Engineer: The target is a UPF0175 family protein from Cyanophyceae: MMSQLKIDYPETLPDALQQMQEQFEQEAKMAMAVKLFEMKRISSGLAAQLAGINRITFLLNLHRYSTYGCYEVQ
The starting binder is an antibody Fv: VH: QVQLVQSGAEVKKPGSSVKVSCKASGGSFKYAVIGWVRQAPGQGLEWVGSVIPDLDFTNYARKFQGRVTITADKSSNIAYMELTSLRFEDTAVYYCARDENLRVRGSSGIGSQDYAVWGQGTTVTVSS VL: QSALTQPPSASGSPGQSVTISCTGTYNDIGKYNSVSWYQQHAGKVPKLMIFEVSNRPSGVPDRFSGSKSGNTASLTVSGLQAEDEADYYCSSTDFSTGHQVFGGGTKLTVL

Predicted structure:
Amino acid sequence: MMSQLKIDYPETLPDALQQMQEQFEQEAKMAMAVKLFEMKRISSGLAAQLAGINRITFLLNLHRYSTYGCYEVQ
Amino acid sequence: QVQLVQSGAEVKKPGSSVKVSCKASGGSFKYAVIGWVRQAPGQGLEWVGSVIPDLDFTNYARKFQGRVTITADKSSNIAYMELTSLRFEDTAVYYCARDENLRVRGSSGIGSQDYAVWGQGTTVTVSS
Amino acid sequence: QSALTQPPSASGSPGQSVTISCTGTYNDIGKYNSVSWYQQHAGKVPKLMIFEVSNRPSGVPDRFSGSKSGNTASLTVSGLQAEDEADYYCSSTDFSTGHQVFGGGTKLTVL
């Protein structure tokens, strides 16, 4: 069973990001899924379902949604 | 500037194993994907597998499943590829490469592994 | 284990344009804008020329361009120069497996 989340956003936001509306909405879903996964609130499998992609694709694309200015050095 | 520096050339006998290292000098980033690509003499590029060190996640090409093990040491920024039961056909240059997020703005969805940084290659020769 | 299909060779004269095709499936080329192109000069490591179908990394001249239609991607090299003589490989992810796949390569000759 699937539920929907409705999010109101400024209609100018996709243009500000140089994206089509569908691209912006896809990006928003992926960003939300990645954040919940990084906070350990959901599994990678559930995060991938939220993003609408399979788990392997989700994992291979995580680095695209990481914060680049705040790398943790080991 | 990031460099990937690989271990030196290897000469191996059939049936033995080889382990190639790949050290990232410079920086690392979270969830970096390190891929391994080989090229036999006069032939094209062939993907062997990938690792995400931060997740201990590996993905291997079907052809190499069961013979390849890719690992990484996060503390030293070194990835390894070990290939076992070597055959004459495994003679190739083995490259490591790193997938980079190349976008400044307007990142758009799901992409492939965009290998923007390559190691110098490691020649593995299998001969009796 | 899928491979992408490229012509084995292509040629053009200096100043002309050449286009190299790369054909795959819905799962590797059609579904997402995920195609990359690599240039490899003899004896050198591959160099990323195009990512996400049509984007150029910094430092790649704008005479290299990419596009796709359906399950076929194309690399176009315009204003052909002698240094463009190299092998060219397309690549993408098979999104059903997460496996990276390469085309067989195209040897570009500048006449």
Where do they meet?

Analyst: On a largely helical surface. VH CDR-H1 lies by target Glu38 and His63, CDR-H2 covers hydrophobic Ile56, Leu59 and Leu60, and the long CDR-H3 runs past Arg64 toward Glu27. VL reaches target Asn54, Thr57 and Arg64. Binder residues are marked VH or VL and numbered sequentially along each chain. All structures and outcomes here are computed predictions, with no experiment to confirm them.

Engineer: What does VH Leu55Val do?

Analyst: The leucine, in CDR-H2, rests against target Leu59. With valine the modelled interface is essentially unchanged, so the starting design stays. Valine keeps that contact and also meets target Phe37, which suggests that either hydrophobic side chain suits this patch.

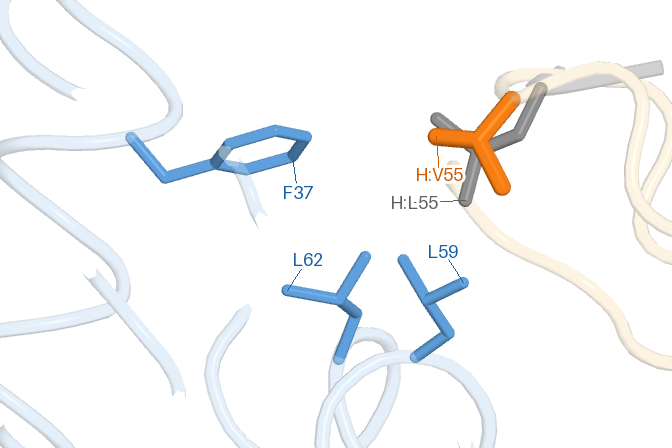
VH Leu55Val near target Phe37, Leu59 and Leu62, with the old side chain gray, the new one orange and target residues blue. Each close-up shows one of several predicted models, with close polar atoms joined by dashes; the text counts only contacts that most of the models share.

Engineer: And VH Phe57Ala/VL Gly98Leu?

Analyst: The phenylalanine covers target Ile56 and Leu59, while the CDR-L3 glycine grazes Ile56 and Leu60. The modelled interface deteriorates sharply, and the pair is dropped. No reliable pose emerges, so new contacts cannot be read. Losing the ring's hydrophobic cover or crowding the glycine's space could each be responsible.

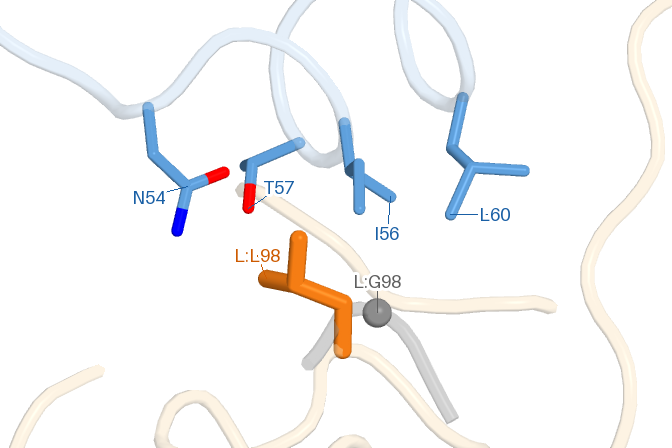
VL Gly98Leu, laid onto the earlier pose, near target Asn54, Ile56, Thr57 and Leu60.

Engineer: What about VH Gly109Pro/VL Gly98Met?

Analyst: VH Gly109, in CDR-H3, hydrogen-bonds through its backbone to target Glu27, and VL Gly98 skims Ile56 and Leu60. The modelled interface deteriorates, so this variant is set aside. The pose shifts, putting proline against target Met30 and methionine against Ile56. CDR-H3 loses hydrogen bonds to target Ala16 and Gln19, and VH Phe29 leaves His63, losses that probably outweigh the new packing.

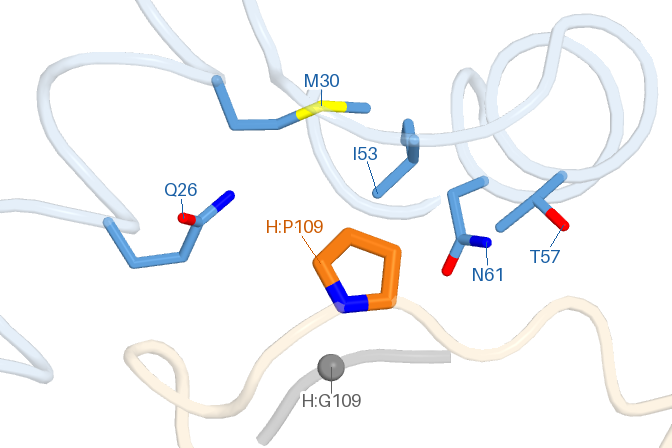
VH Gly109Pro, with the old binder laid onto the new pose, near target Gln26, Met30 and Ile53.

Engineer: How does VH Tyr31Ser/VL Ser96Thr fare?

Analyst: The CDR-H1 tyrosine hydrogen-bonds to target Glu38 and lies against it, Leu62 and His63. VL Ser96 just brushes Asn54. Here the modelled interface deteriorates, and neither swap is kept. VL Thr96 gains a backbone hydrogen bond to Asn54, but VH Ser31 hardly reaches His63, and VH Lys30 loses its salt bridge to Glu38. Serine is probably too small to replace the ring, though the swaps are not separated.

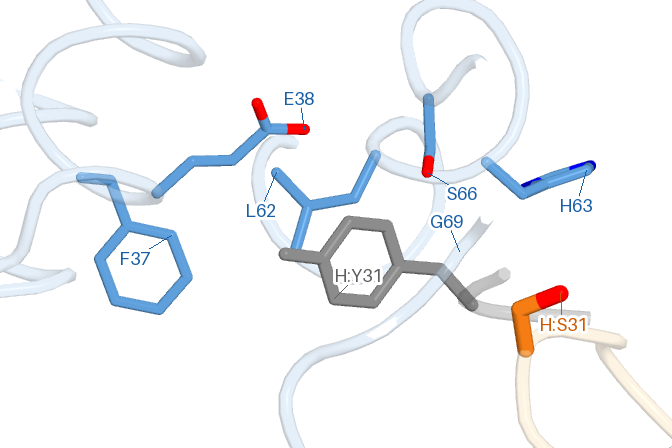
VH Tyr31Ser beside target Glu38, Leu62 and His63.

Engineer: What happens with VH Gly109Pro alone?

Analyst: Again it replaces the glycine whose backbone bonds to target Glu27. The modelled interface improves, making this the best design so far. Proline nestles against target Gln23, Gln26 and Glu27, with a backbone hydrogen bond to Tyr65. A backbone bond to target Arg64 passes from VH Ser112 to VH Ser108. The ring plausibly adds packing and steadies the loop, and the earlier setback now points to VL Gly98Met, at least in that pairing.

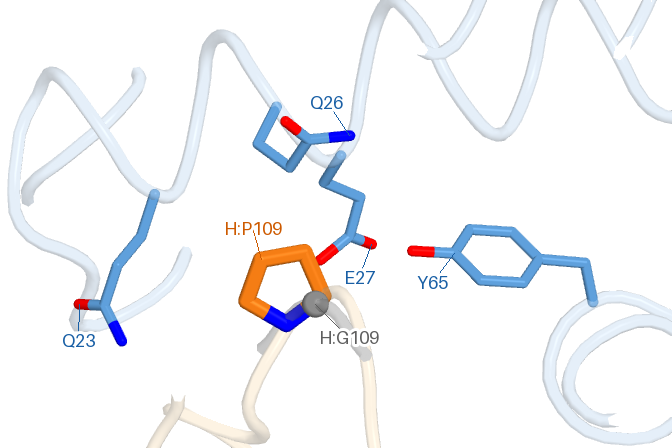
VH Gly109Pro among target Gln23, Gln26, Glu27 and Tyr65.

Engineer: On that background, what about VH Phe57Pro/VL Ser96Val?

Analyst: The phenylalanine spans target Ile56 and Leu59, and the serine lightly touches Asn54. The modelled interface deteriorates, so both swaps are discarded. Valine makes a backbone hydrogen bond to Asn54, but proline reaches only Leu59. Both variants lacking VH Phe57 fare worse, consistent with this patch needing a large hydrophobic group, although each carries another swap.

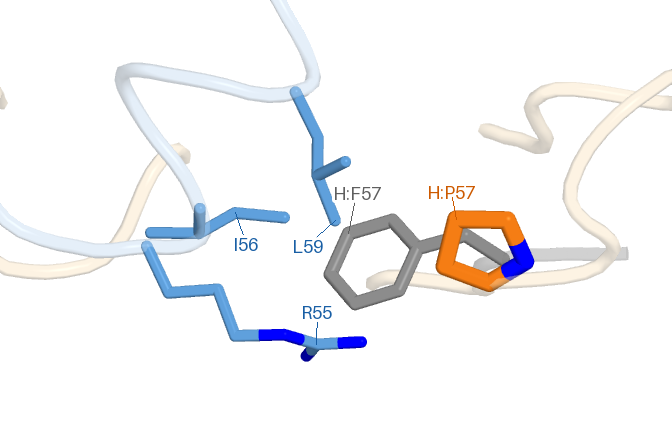
VH Phe57Pro near target Arg55, Ile56 and Leu59.

Engineer: And VH Ser112Gly/Asp114Thr?

Analyst: In the best design so far, this CDR-H3 serine has no stable target contact, and the aspartate, originally salt-bridged to target Arg64, only grazes it. The modelled interface improves, and both swaps carry forward. Neither new residue touches the target consistently, so the contacts do not explain the gain.

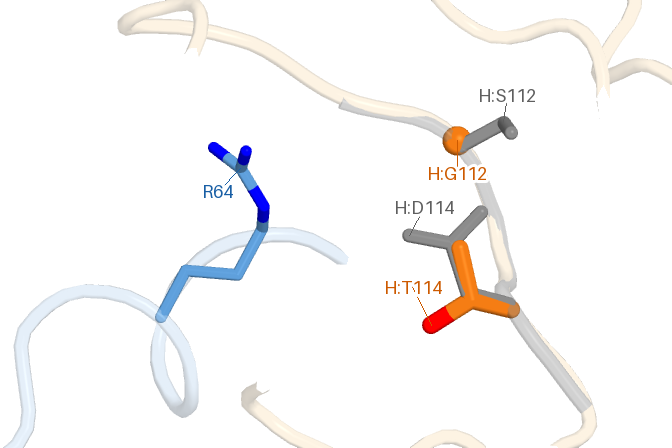
VH Ser112Gly/Asp114Thr with target Arg64.

Engineer: What comes of VH Ser108Thr/Gly111Asp?

Analyst: Both make backbone hydrogen bonds, the serine to target Arg64 and the glycine to Asn61. The modelled interface deteriorates greatly, and the variant is dropped. Those bonds survive, and aspartate even adds a salt bridge to Arg64. However, VH Asn101, Arg103 and Gly106 lose contacts with target His63, Arg64 and Leu17, respectively. The added bulk or charge may disturb the rest of the loop.

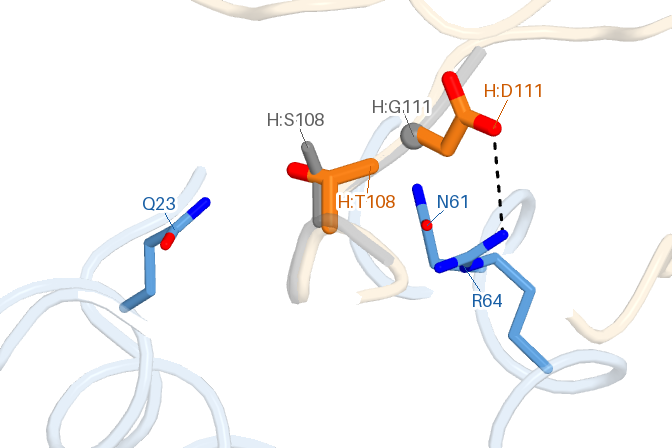
VH Ser108Thr/Gly111Asp near target Gln23, Asn61 and Arg64.

Engineer: How about VH Asp99Gly?

Analyst: This aspartate, at the base of CDR-H3, touches and hydrogen-bonds to target His63. The modelled interface holds about level, and aspartate stays. Glycine makes no lasting contact, but VH Asn101 settles against His63, VH Phe29 meets target Tyr68, and VH Gln113 bonds to the backbone of target Leu60. These gains may offset the loss.

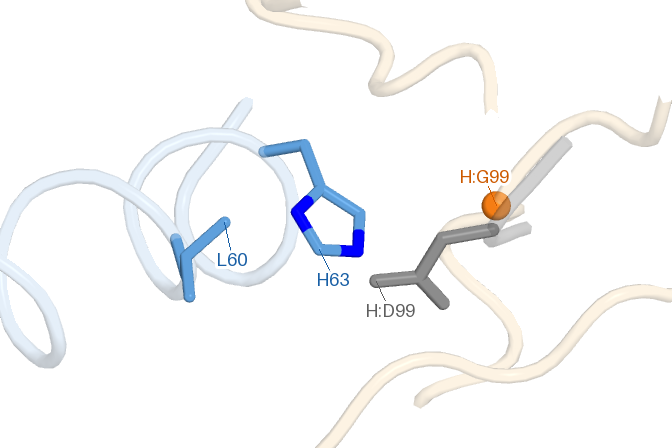
VH Asp99Gly beside target Leu60 and His63.

Engineer: What does VH Arg105Leu/VL Glu52Arg do?

Analyst: The arginine lies against target Gln18, and the CDR-L2 glutamate forms a salt bridge with target Arg64. The modelled interface deteriorates severely, so neither swap stays. Leucine retains Gln18 and adds target Tyr71, but VL Arg52 puts positive charge beside Arg64. VH Arg103 also loses its contact with Arg64 and its salt bridge to target Glu27. Repulsion is a likely cause, though the leucine may contribute.

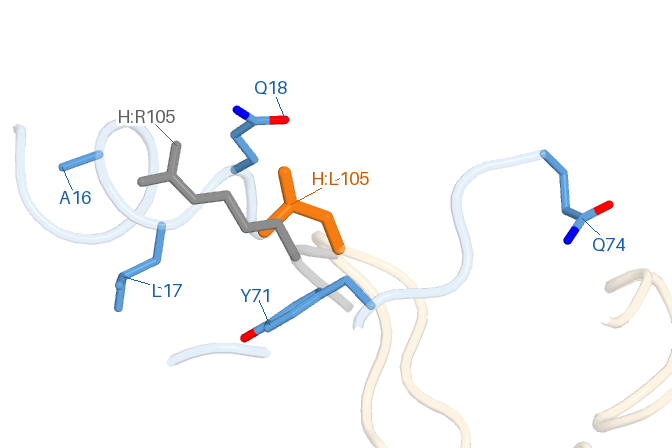
VH Arg105Leu near target Ala16, Leu17, Gln18 and Tyr71.

Engineer: And VH Asn101Ser?

Analyst: The asparagine hydrogen-bonds to the backbone of target His63 and leans on Arg64. With serine the modelled interface deteriorates, so asparagine is retained. Serine only skims those residues. It is still polar, but apparently too short to make the same bond.

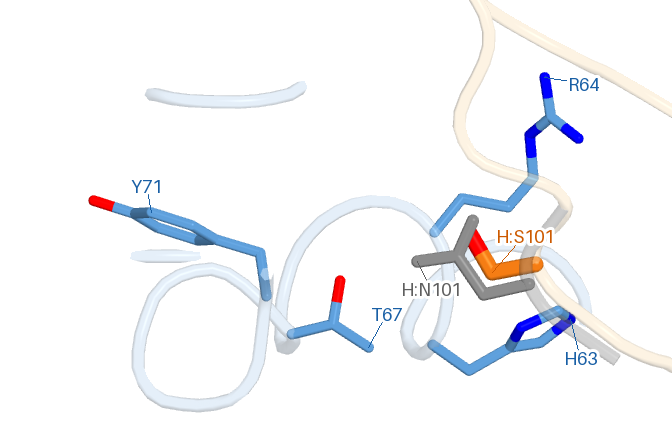
VH Asn101Ser near target His63, Arg64, Thr67 and Tyr71.

Engineer: What about VH Asp99Gln/Arg103Lys?

Analyst: The aspartate bonds to target His63. The arginine forms a salt bridge with target Glu27 and lies against Arg64 despite their like charges. The modelled interface deteriorates, and the pair is left behind. Glutamine preserves the His63 contacts, whereas lysine finds no stable partner, and contacts elsewhere with target Gln19, Leu60 and Arg64 disappear. Arginine's flat guanidinium group can stack on another arginine, so positive charge alone may not suffice here.

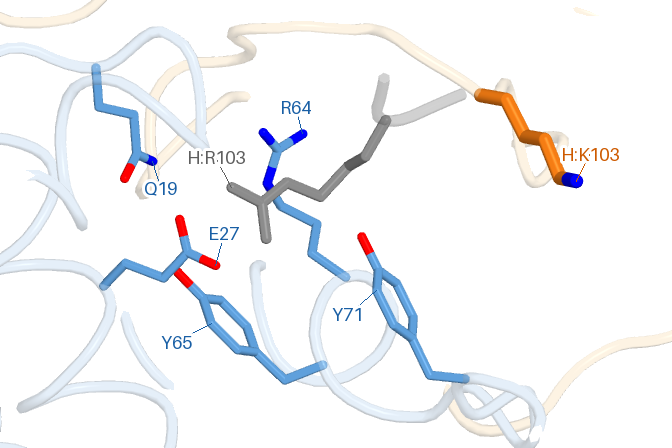
VH Arg103Lys near target Gln19, Glu27, Arg64 and Tyr65.

Engineer: How does VH Lys30Thr/Tyr31Thr turn out?

Analyst: Both engage target Glu38, lysine by a salt bridge and tyrosine by a hydrogen bond, while the ring also covers Leu62 and His63. The modelled interface deteriorates, and the best design so far stands. VH Thr30 has no persistent contact, and VH Thr31 only brushes His63. As with serine earlier, a small hydroxyl side chain seems unable to replace tyrosine, though neither variant isolates that position.

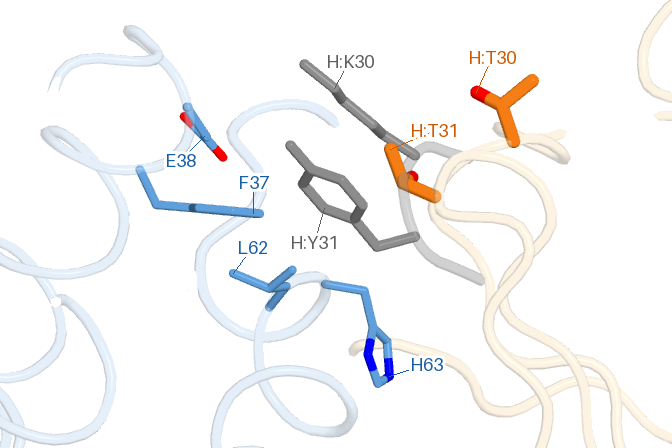
VH Lys30Thr/Tyr31Thr beside target Phe37, Glu38, Leu62 and His63.

Engineer: And VH Asp99Thr/Gly112Ser?

Analyst: The aspartate hydrogen-bonds to target His63, and the glycine has no regular partner. There is little change in the modelled interface, so neither swap is adopted. Threonine touches His63 without the bond, and the restored serine grazes His63 and Arg64. Together with VH Asp99Gly, this suggests that the aspartate's hydrogen bond is dispensable.

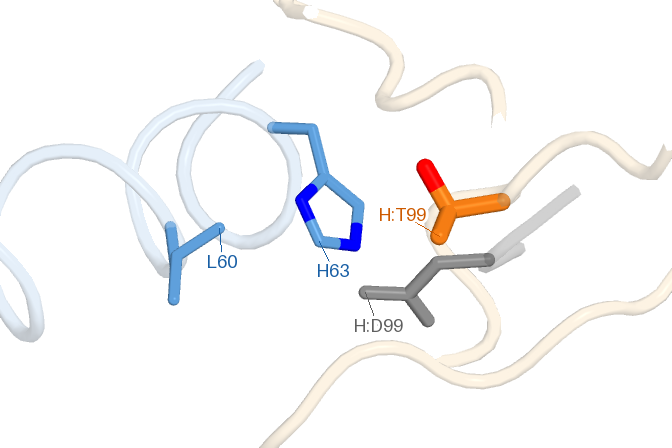
VH Asp99Thr near target Leu60 and His63.

Engineer: What happens with VH Leu55Val/Gln113Pro?

Analyst: The leucine sits against target Leu59, and the CDR-H3 glutamine scarcely meets Leu60. The modelled interface improves, and this becomes the best design so far. Valine now contacts target Phe37, proline rests on Leu60, and VH Asn101 and Arg103 gain contacts with His63 and Arg64. VH Lys30 loses its salt bridge, and VH Val33 leaves Leu60. Since valine alone makes little difference in the starting design, proline is the likelier contributor, perhaps by shaping the loop, but the swaps may cooperate.

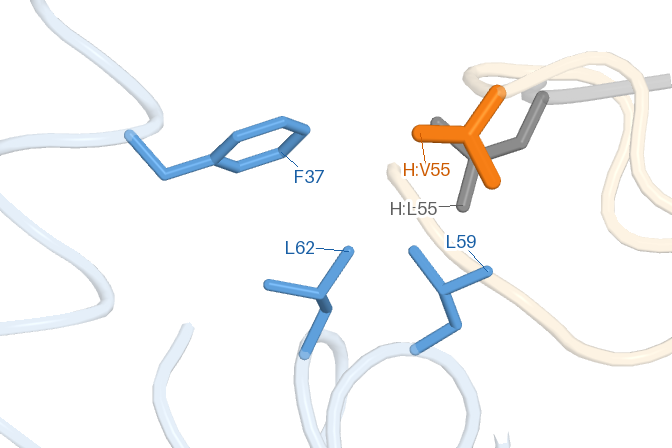
VH Leu55Val beside target Phe37, Leu59 and Leu62.

Engineer: What about VH Gly26Met?

Analyst: This CDR-H1 glycine has no sustained contact with the target. The modelled interface stays much the same, so glycine remains. Methionine reaches target Tyr71, but this loop contact may be too peripheral to matter.

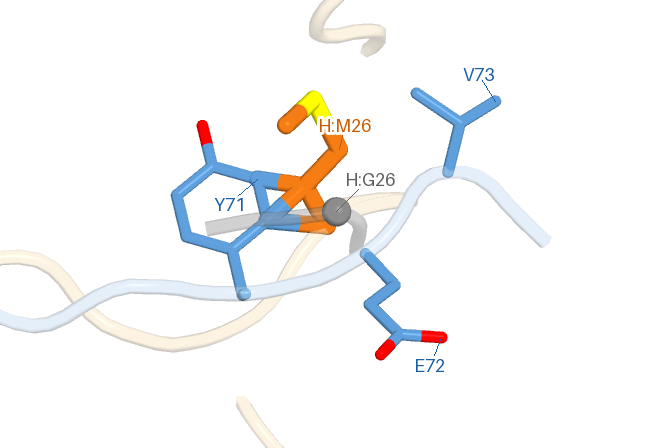
VH Gly26Met near target Tyr71, Glu72 and Val73.

Engineer: Which design is best overall?

Analyst: The one carrying VH Leu55Val/Gly109Pro/Ser112Gly/Gln113Pro/Asp114Thr, with VL unchanged. Its modelled interface improves greatly over the start and is predicted with confidence: VH: QVQLVQSGAEVKKPGSSVKVSCKASGGSFKYAVIGWVRQAPGQGLEWVGSVIPDVDFTNYARKFQGRVTITADKSSNIAYMELTSLRFEDTAVYYCARDENLRVRGSSPIGGPTYAVWGQGTTVTVSS VL: QSALTQPPSASGSPGQSVTISCTGTYNDIGKYNSVSWYQQHAGKVPKLMIFEVSNRPSGVPDRFSGSKSGNTASLTVSGLQAEDEADYYCSSTDFSTGHQVFGGGTKLTVL

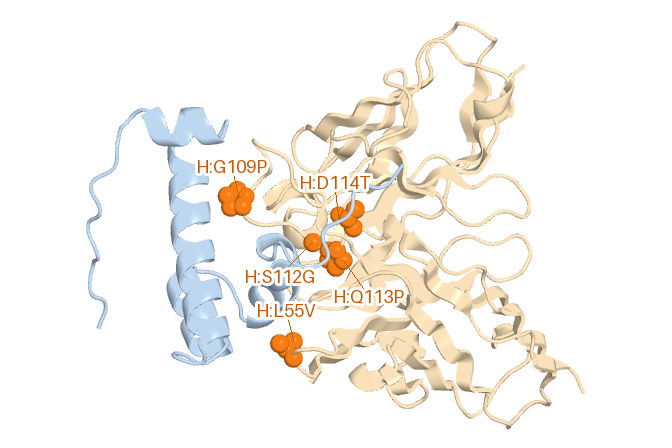
The whole final complex, with the target pale blue, the binder pale orange and side chains that differ from the start as orange spheres.

Engineer: So what does this target want from a binder?

Analyst: The predictions favor a CDR-H3 fitted closely around target His63 and Arg64, with asparagine's reach at VH 101, arginine at VH 103 bridging to target Glu27, and an acidic VL 52 facing Arg64. They favor proline at VH 109 against the target helix bearing Gln23 and Glu27, and probably at VH 113 against Leu60. Aromatic side chains appear preferred at VH 31, by target Glu38 and Leu62, and at VH 57, over Ile56 and Leu59. VH Ile52, VH Ile110 and VL Phe95 add packing, though no variant probes them.

VH 26, 55 and 99 tolerate some change. The predictions disfavor shortening VH Asn101 and, on evidence from paired swaps, removing those aromatic rings, putting lysine at VH 103, enlarging VL Gly98 or VH Gly111, or making VL 52 positive. A new contact, even a salt bridge, is not expected to help if it costs CDR-H3 its wider fit.